The target is a SinR family protein from Acinetobacter, possibly just one domain of it: MAVYSISYDLYKEGQSYEALIKELKSFDSWCHLMKSYWLISTPKSADEIYEKLNKHLDKNDHVLVLQASKDFRGWLSLKGCDWIQEHI

The starting binder is a nanobody: QVQLVETGGGLVQAGGSLRLSCAASGNLDDIIGLGWFRQAPGKQRELVAAISFLGDTKYADSVKGRFTISRDNTKGSVYLQMNSLKPEDTAVYYCAARYSSFDDPPRLYWGRGTQVTVSS

Predicted structure:
Amino acid sequence: MAVYSISYDLYKEGQSYEALIKELKSFDSWCHLMKSYWLISTPKSADEIYEKLNKHLDKNDHVLVLQASKDFRGWLSLKGCDWIQEHI
Amino acid sequence: QVQLVETGGGLVQAGGSLRLSCAASGNLDDIIGLGWFRQAPGKQRELVAAISFLGDTKYADSVKGRFTISRDNTKGSVYLQMNSLKPEDTAVYYCAARYSSFDDPPRLYWGRGTQVTVSS
Repeated sequence: MAVYSISYDLYKEGQSYEALIKELKSFDSWCHLMKSYWLISTPKSADEIYEKLNKHLDKNDHVLVLQASKDFRGWLSLKGCDWIQEHI
Repeated sequence: QVQLVETGGGLVQAGGSLRLSCAASGNLDDIIGLGWFRQAPGKQRELVAAISFLGDTKYADSVKGRFTISRDNTKGSVYLQMNSLKPEDTAVYYCAARYSSFDDPPRLYWGRGTQVTVSS
């Protein structure tokens, strides 16, 4: 299991956004930290995660999947801090 | 849905110390930080200190080096240790919780406040 950060910029918000959100919530464990920033815990690789997300995106959308490390700081919700500490 | 209760205020001589406590209860899941504001008569409420759940802190310039904010890792408690108190620190001190929302601007929730009076 590894933790990945998911960041995105969506050019169109409508139904692509809803499908992307549904896909993000389909992973075993997830945390929605900021408007367009999520963490997920999964045995999948970054390529496998990207493939699952990209089917909901059009060519003007940007997404980054990056493996997270244990070294983190920030002003986060209690729920978000607990999730990170539990899964990283 | 978050409740904030302050304790520890009172009357103290200049140069003295006080420790304020705040107990936050209810659903804290979406709170991104706890802190203290103060309001002197006729003045606007101002930030004194804030702390994140990861231990990052912020202080007003007027209290740096004299006040220390801390939290209890097992509870929604936050503390303000106030040393070297001056008469200008006299105010009502409010515990505050910053609500995490995706909306702009973020919301703050307040306790009832506790009076701190520093006599010369």

Both chains are numbered sequentially, with no antibody numbering scheme. The site centers on a target loop running from F72 to S77, with the aromatic W75 in the middle, and continues into a helix bearing L78, K79, C81 and D82. The target's strand residues H32, L33 and M34 offer another patch.

At the start, the nanobody's CDR1 makes backbone hydrogen bonds from D29 to the target's K79 and from I31 to its L78. CDR2 sets A50, S52, D56 and K58 against the target's W75, and D56 also forms a salt bridge with the target's R73. CDR3 reaches the strand through F102.

Every structure and outcome here is a computed estimate, and none has been measured. Each mutant changes the nanobody and is built on, and compared with, the best design so far, called the incumbent.

I32V is predicted to boost binding. This CDR1 residue rests against the target's L76 and S77. Valine, one carbon smaller, keeps both contacts and adds a hydrogen bond from its backbone to the target's W75. The trimmed side chain may let the main chain settle into a better position. This mutant becomes the incumbent.

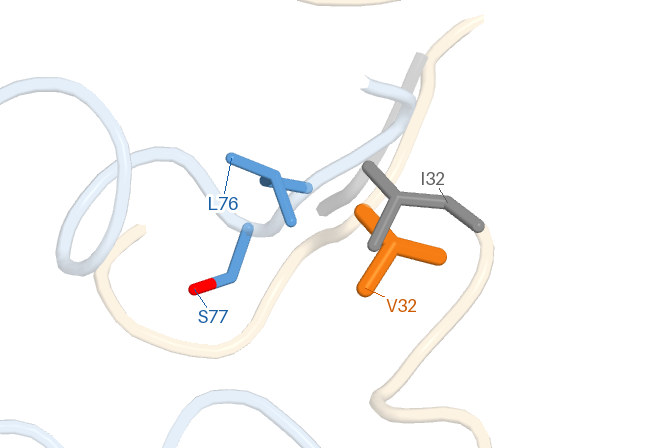
I32V beside the target's L76 and S77, with the old side chain in gray, the new one in orange and target residues in blue. Throughout, dashed lines are the polar contacts of just the one model drawn; some don't hold up in repeat predictions, and the text doesn't count them.

G33P+F102V comes out far behind in the prediction. In the incumbent, G33 of CDR1 only grazes the target's W75, while F102 spreads across the target's H32, L33, M34 and K35. The mutant cannot be placed reliably on the target. Proline restricts a backbone that glycine leaves flexible, and valine covers less surface than phenylalanine, so either could be responsible.

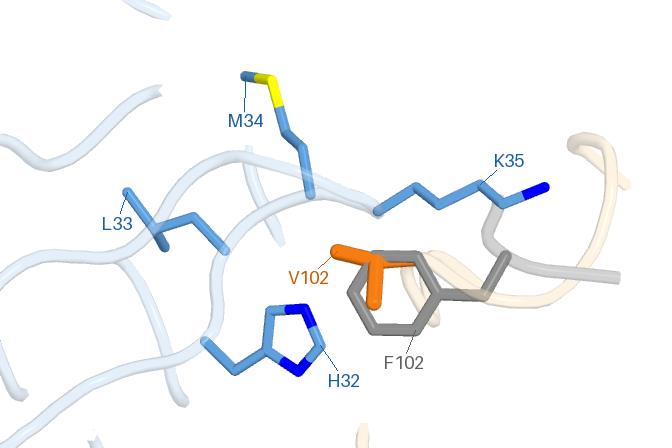
F102V and the target's H32, L33, M34 and K35.

I51Y+F102Y is a poorer predicted binder. I51, in CDR2, has only a marginal contact with the target's W75, and tyrosine brings a bulky ring to that position. At 102 it adds just a hydroxyl to the ring lying on the target's strand. No dependable binding geometry emerges, and the effects of the two changes cannot be separated.

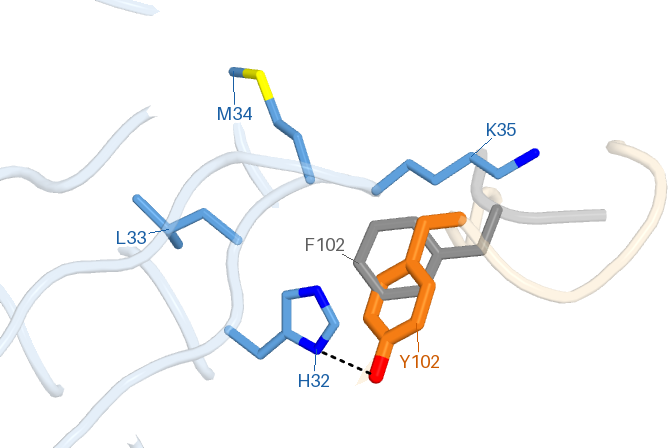
F102Y with target residues H32 through K35.

S52D is expected to be a much weaker binder. The small, neutral S52 of CDR2 sits against the target's W75, and with aspartate there the arrangement of the complex becomes uncertain. This change is made alone, so the loss belongs to it. A larger, charged group probably fits poorly beside the tryptophan ring, where it would have to shed some of its water.

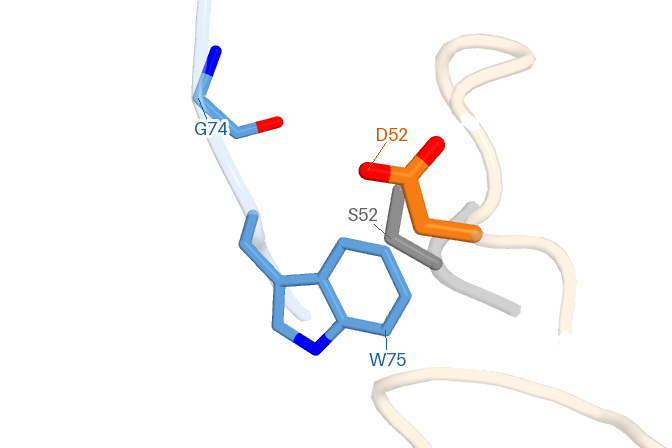
S52D near the target's G74 and W75.

With L28Y+I51N, predicted binding drops sharply. The first change replaces a CDR1 leucine that touches the target's L78 with a larger aromatic residue. The second makes position 51, at the fringe of the target's W75, polar. The prediction gives no trustworthy complex to inspect, leaving open whether bulk at 28 or polarity at 51 matters more.

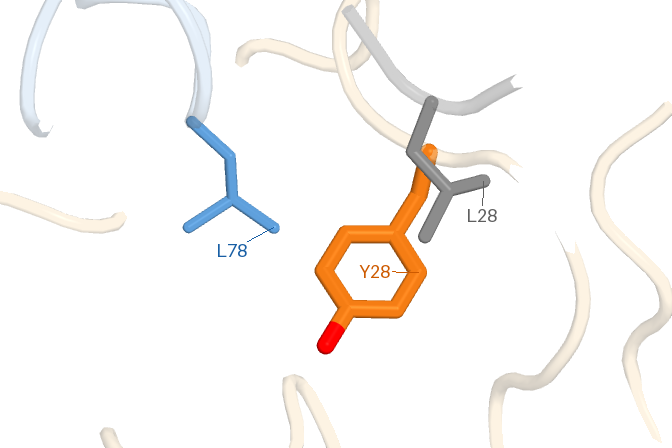
L28Y next to the target's L78.

I31R+F102L is a far poorer predicted binder. I31 holds the target's L78 through a hydrogen bond between backbones. Arginine could in principle make the same bond, but its long, charged side chain might disturb the shape of CDR1. Leucine at 102 stays hydrophobic but gives up the flat ring that covers the target's strand. The mutant's position on the target is unresolved, so neither explanation can be checked.

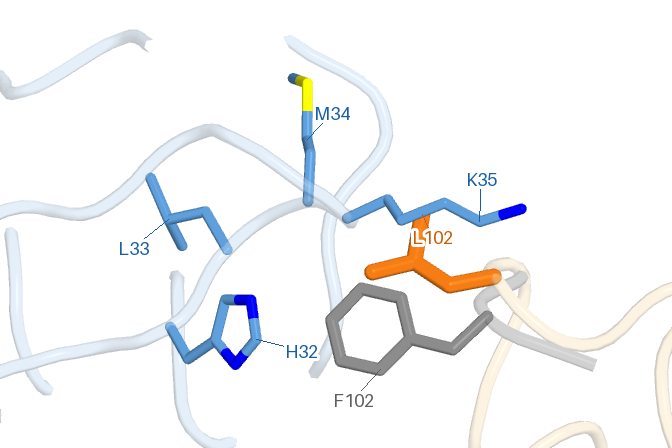
F102L, laid onto the incumbent's pose, with the target's H32, L33, M34 and K35.

On its own, I51E is predicted to diminish binding. The mutant has no well-defined placement, although the original isoleucine hardly meets the target's W75. Such a faint contact does little to explain the loss. In nanobodies this residue usually points into the domain's core, so it may be supporting CDR2 from behind, a job that suits a charged glutamate poorly.

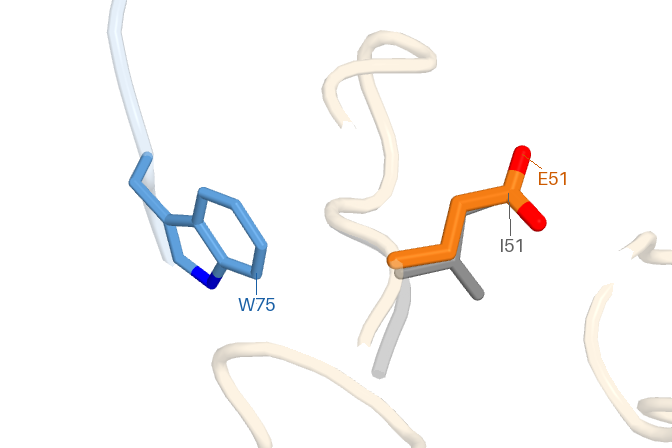
I51E and the target's W75.

L28I+S52R falls well behind the incumbent in the prediction. Isoleucine only moves the branch point of the side chain touching the target's L78, whereas arginine puts a long, positively charged group where serine meets the target's W75. The complex is too uncertain for its contacts to be read. Given the aspartate result, position 52 is the likelier culprit, though L28I is not tested alone.

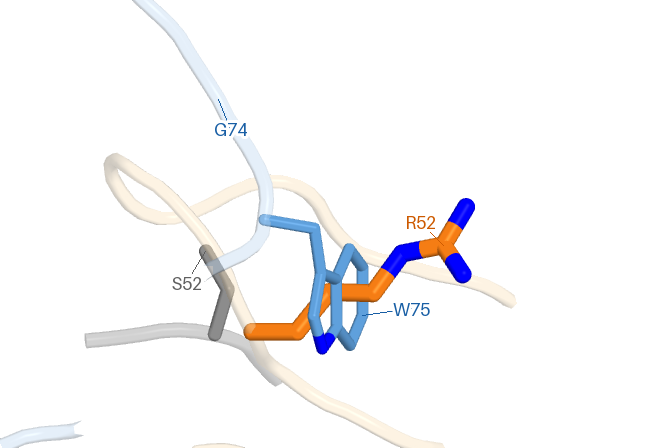
S52R, superimposed on the incumbent's pose, by the target's G74 and W75.

S52R+F53K is also expected to be a much weaker binder. Alongside the arginine at the target's W75, it swaps the CDR2 phenylalanine that leans on the target's L78 for lysine. Two positive charges now occupy positions that face largely nonpolar side chains, a plausible mismatch, and no convincing docked structure results. The lysine's share of the loss is unknown.

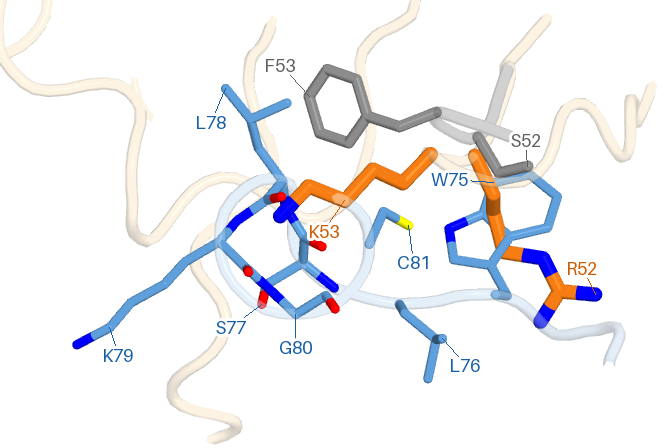
S52R+F53K, overlaid on the incumbent's pose, with target residues W75 through C81.

I31V+A50I comes out ahead in the prediction. V31 preserves the backbone hydrogen bond to the target's L78, and I50 in CDR2 meets the target's W75 as alanine did, now with a larger hydrophobic side chain. Nearby, the nanobody's L54 gives up its contact with the target's F72 and gains a backbone hydrogen bond to R73. Fuller coverage of the tryptophan is an appealing explanation, but the gain belongs to the pair. Both changes carry forward, joining I32V.

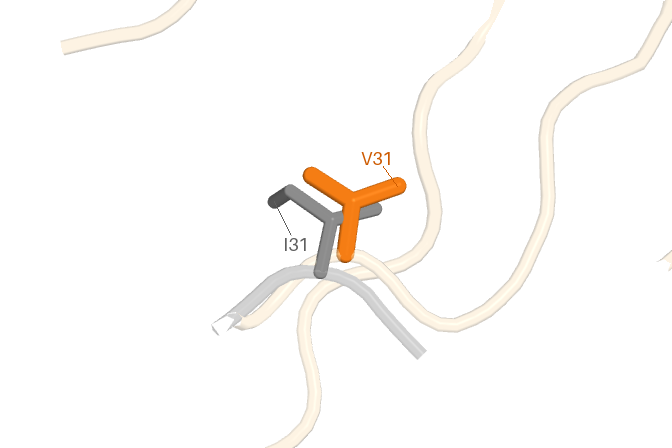
I31V, with no target residue close enough to be drawn.

S52L is predicted to diminish binding greatly. Leucine might seem a natural partner for the target's W75, yet replacing serine with it leaves the nanobody without a reliable position. Acidic, basic and hydrophobic replacements have now all appeared in losing mutants, which suggests that space at 52 is limited, whatever the chemistry.

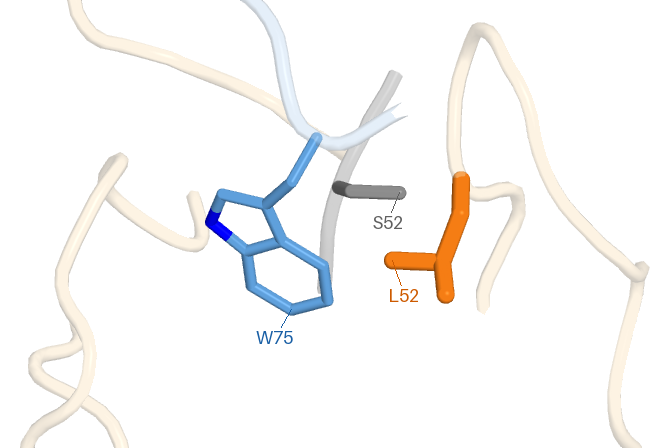
S52L beside the target's W75.

V32F+S52R is expected to bind far more weakly. V32 supplies a backbone hydrogen bond to the target's W75 and nestles against L76 and S77, so phenylalanine adds considerable bulk at a close contact. The prediction cannot settle how this mutant sits. Because it also enlarges position 52, it says little about phenylalanine at 32 by itself.

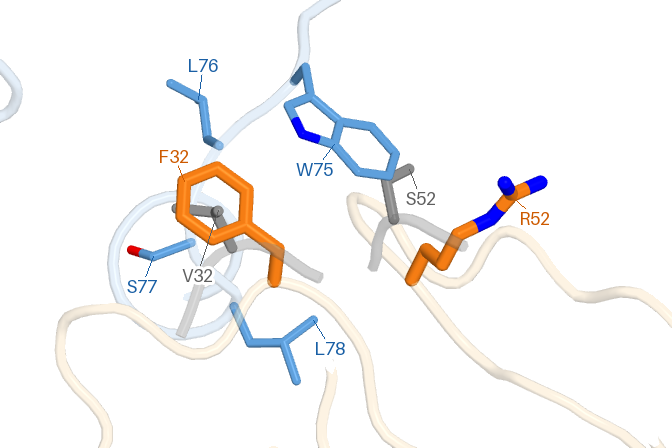
V32F+S52R with the target's W75, L76, S77 and L78.

V32L leaves predicted binding about the same. Leucine keeps the backbone hydrogen bond to the target's W75 and the contacts with L76 and S77. It is as large as the original isoleucine, so size alone probably does not explain valine's earlier advantage. Side chain shape, and its effect on the backbone, may matter more. The incumbent keeps V32.

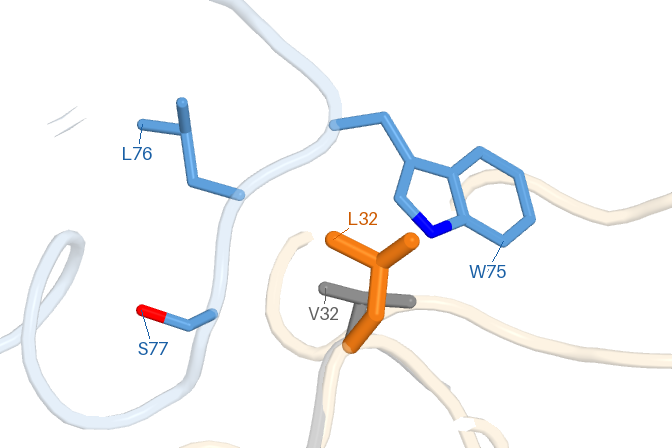
V32L against the target's W75, L76 and S77.

S101P+F102P is predicted to boost binding substantially. In CDR3, position 101 makes no lasting contact with the target as either serine or proline. P102 actually touches less than phenylalanine did, keeping the target's H32 and M34 but losing L33 and K35. The new interactions appear elsewhere: the nanobody's D103 forms a hydrogen bond with the target's Y17, and its D30 forms a salt bridge with the target's K79.

Consecutive prolines restrict a loop's shape, so they may hold CDR3 in a way that presents D103 and seats the whole nanobody better. Neither is tested alone, and both enter the new incumbent.

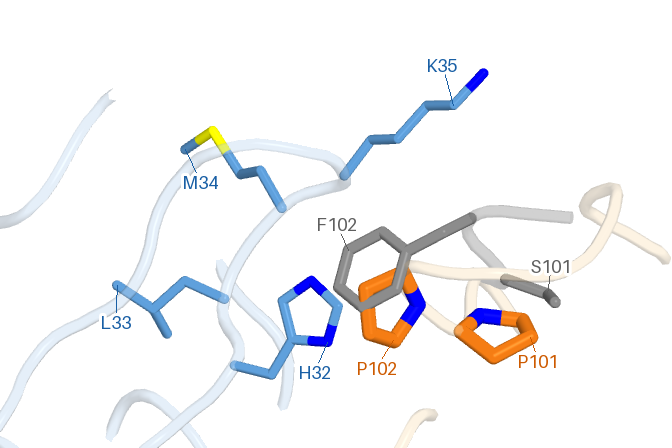
S101P+F102P and the target's H32, L33, M34 and K35.

V31I+K58M is a much poorer predicted binder. Restoring isoleucine at 31 retains the backbone hydrogen bond to the target's L78, and methionine at 58, in CDR2, still touches the target's W75. The nanobody's L28 even picks up a contact with the target's L78, and its D29 a backbone hydrogen bond to S77. These contacts do not explain the loss. It could come from the extra carbon at 31, the missing positive charge at 58, or both.

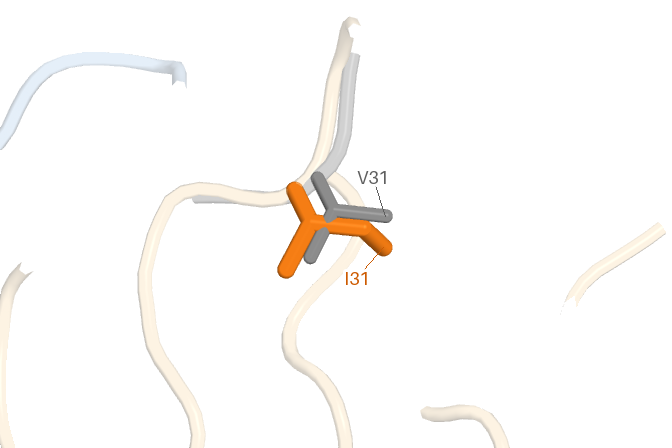
V31I, with no target residue near enough to show.

S52T comes out behind in the prediction. Threonine adds just a methyl group and still meets the target's W75. The nanobody's L54 gains a contact with the target's G74, and its P102 one with L33, but its D56 loses touch with W75. Even this small addition seems to shift the fit around the tryptophan. The milder penalty than for aspartate or leucine is consistent with a tight space that serine suits best.

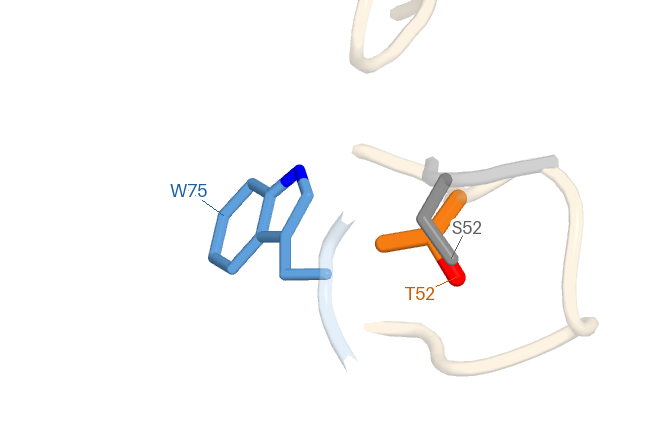
S52T next to the target's W75.

R107Q makes no appreciable difference to predicted binding. Neither arginine nor glutamine at this CDR3 position keeps a consistent contact with the target, which is presumably why removing the charge matters so little. R107 stays.

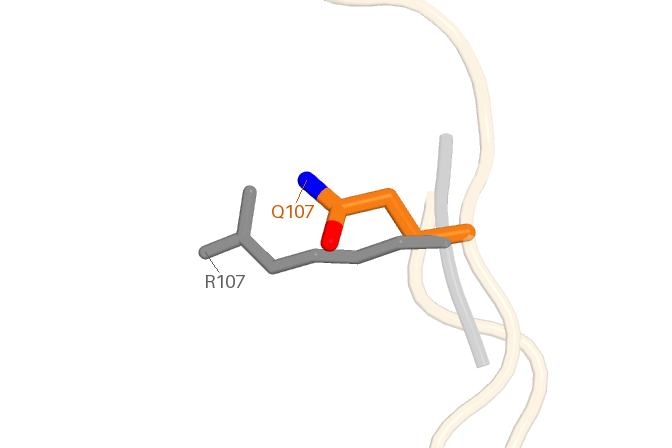
R107Q, with no target residue within drawing range.

L54Y+D56Y is expected to be a far weaker binder. In CDR2, Y54 touches the target's F72 but loses leucine's contact with C81 and its backbone hydrogen bond to R73. Y56 still lies against the target's W75, but meets R73 with a hydrogen bond and close contact in place of the salt bridge.

The effects spread. The nanobody's D29 trades its backbone bond with the target's K79 for one with S77, V32 loses its bond to W75, and K58 leaves that ring too. New links appear from the nanobody's F53 to the target's S77 and from P102 to the backbone of K35. The two bulky rings appear to shift the nanobody, with the new interactions failing to replace the old.

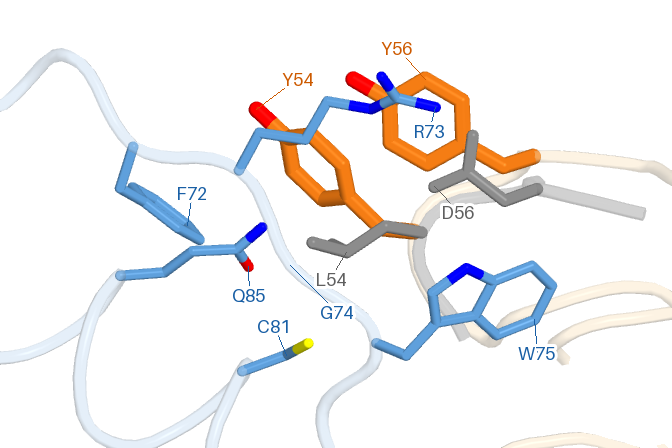
L54Y+D56Y among the target's F72, R73, G74, W75, C81 and Q85.

The best design overall carries I31V+I32V+A50I+S101P+F102P. It is a far better predicted binder than the starting nanobody, though its modelled interface is only moderately certain.

Its sequence is: QVQLVETGGGLVQAGGSLRLSCAASGNLDDVVGLGWFRQAPGKQRELVAIISFLGDTKYADSVKGRFTISRDNTKGSVYLQMNSLKPEDTAVYYCAARYSPPDDPPRLYWGRGTQVTVSS

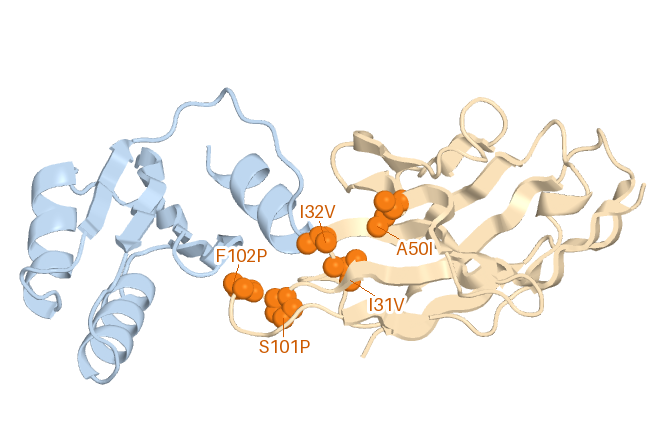
The final complex, with the target in pale blue, the nanobody in pale orange and the side chains that differ from the start as orange spheres.

What the predictions favor on this target is, above all, a close fit around its W75, here supplied by the nanobody's V32, I50, S52, D56 and K58. Position 52 does best as serine, with even threonine costing something. Position 32 accepts valine or leucine, and the hydrophobic I50 arrives successfully together with V31.

Along the target's loop and helix, the favored design uses backbone hydrogen bonds from the nanobody's D29 to K79, V31 to L78, V32 to W75 and L54 to R73. Its hydrophobic F53 and L54 cover the target's L78 and C81. Opposite charges pair up as well: the nanobody's D56 with the target's R73, its D30 with K79, and its framework residue K75 with D82. In CDR3, the predictions prefer prolines at 101 and 102, with P102 against the target's H32 and M34 and D103 reaching the target's Y17.

The changes they disfavor are anything larger than serine at 52, a negative charge at 51, tyrosines at 54 and 56 together, and V31I combined with K58M. Several of these mutants gain contacts and still fall behind, so the predictions favor preserving the fit at W75 and the bonds around it over simply touching more of the target.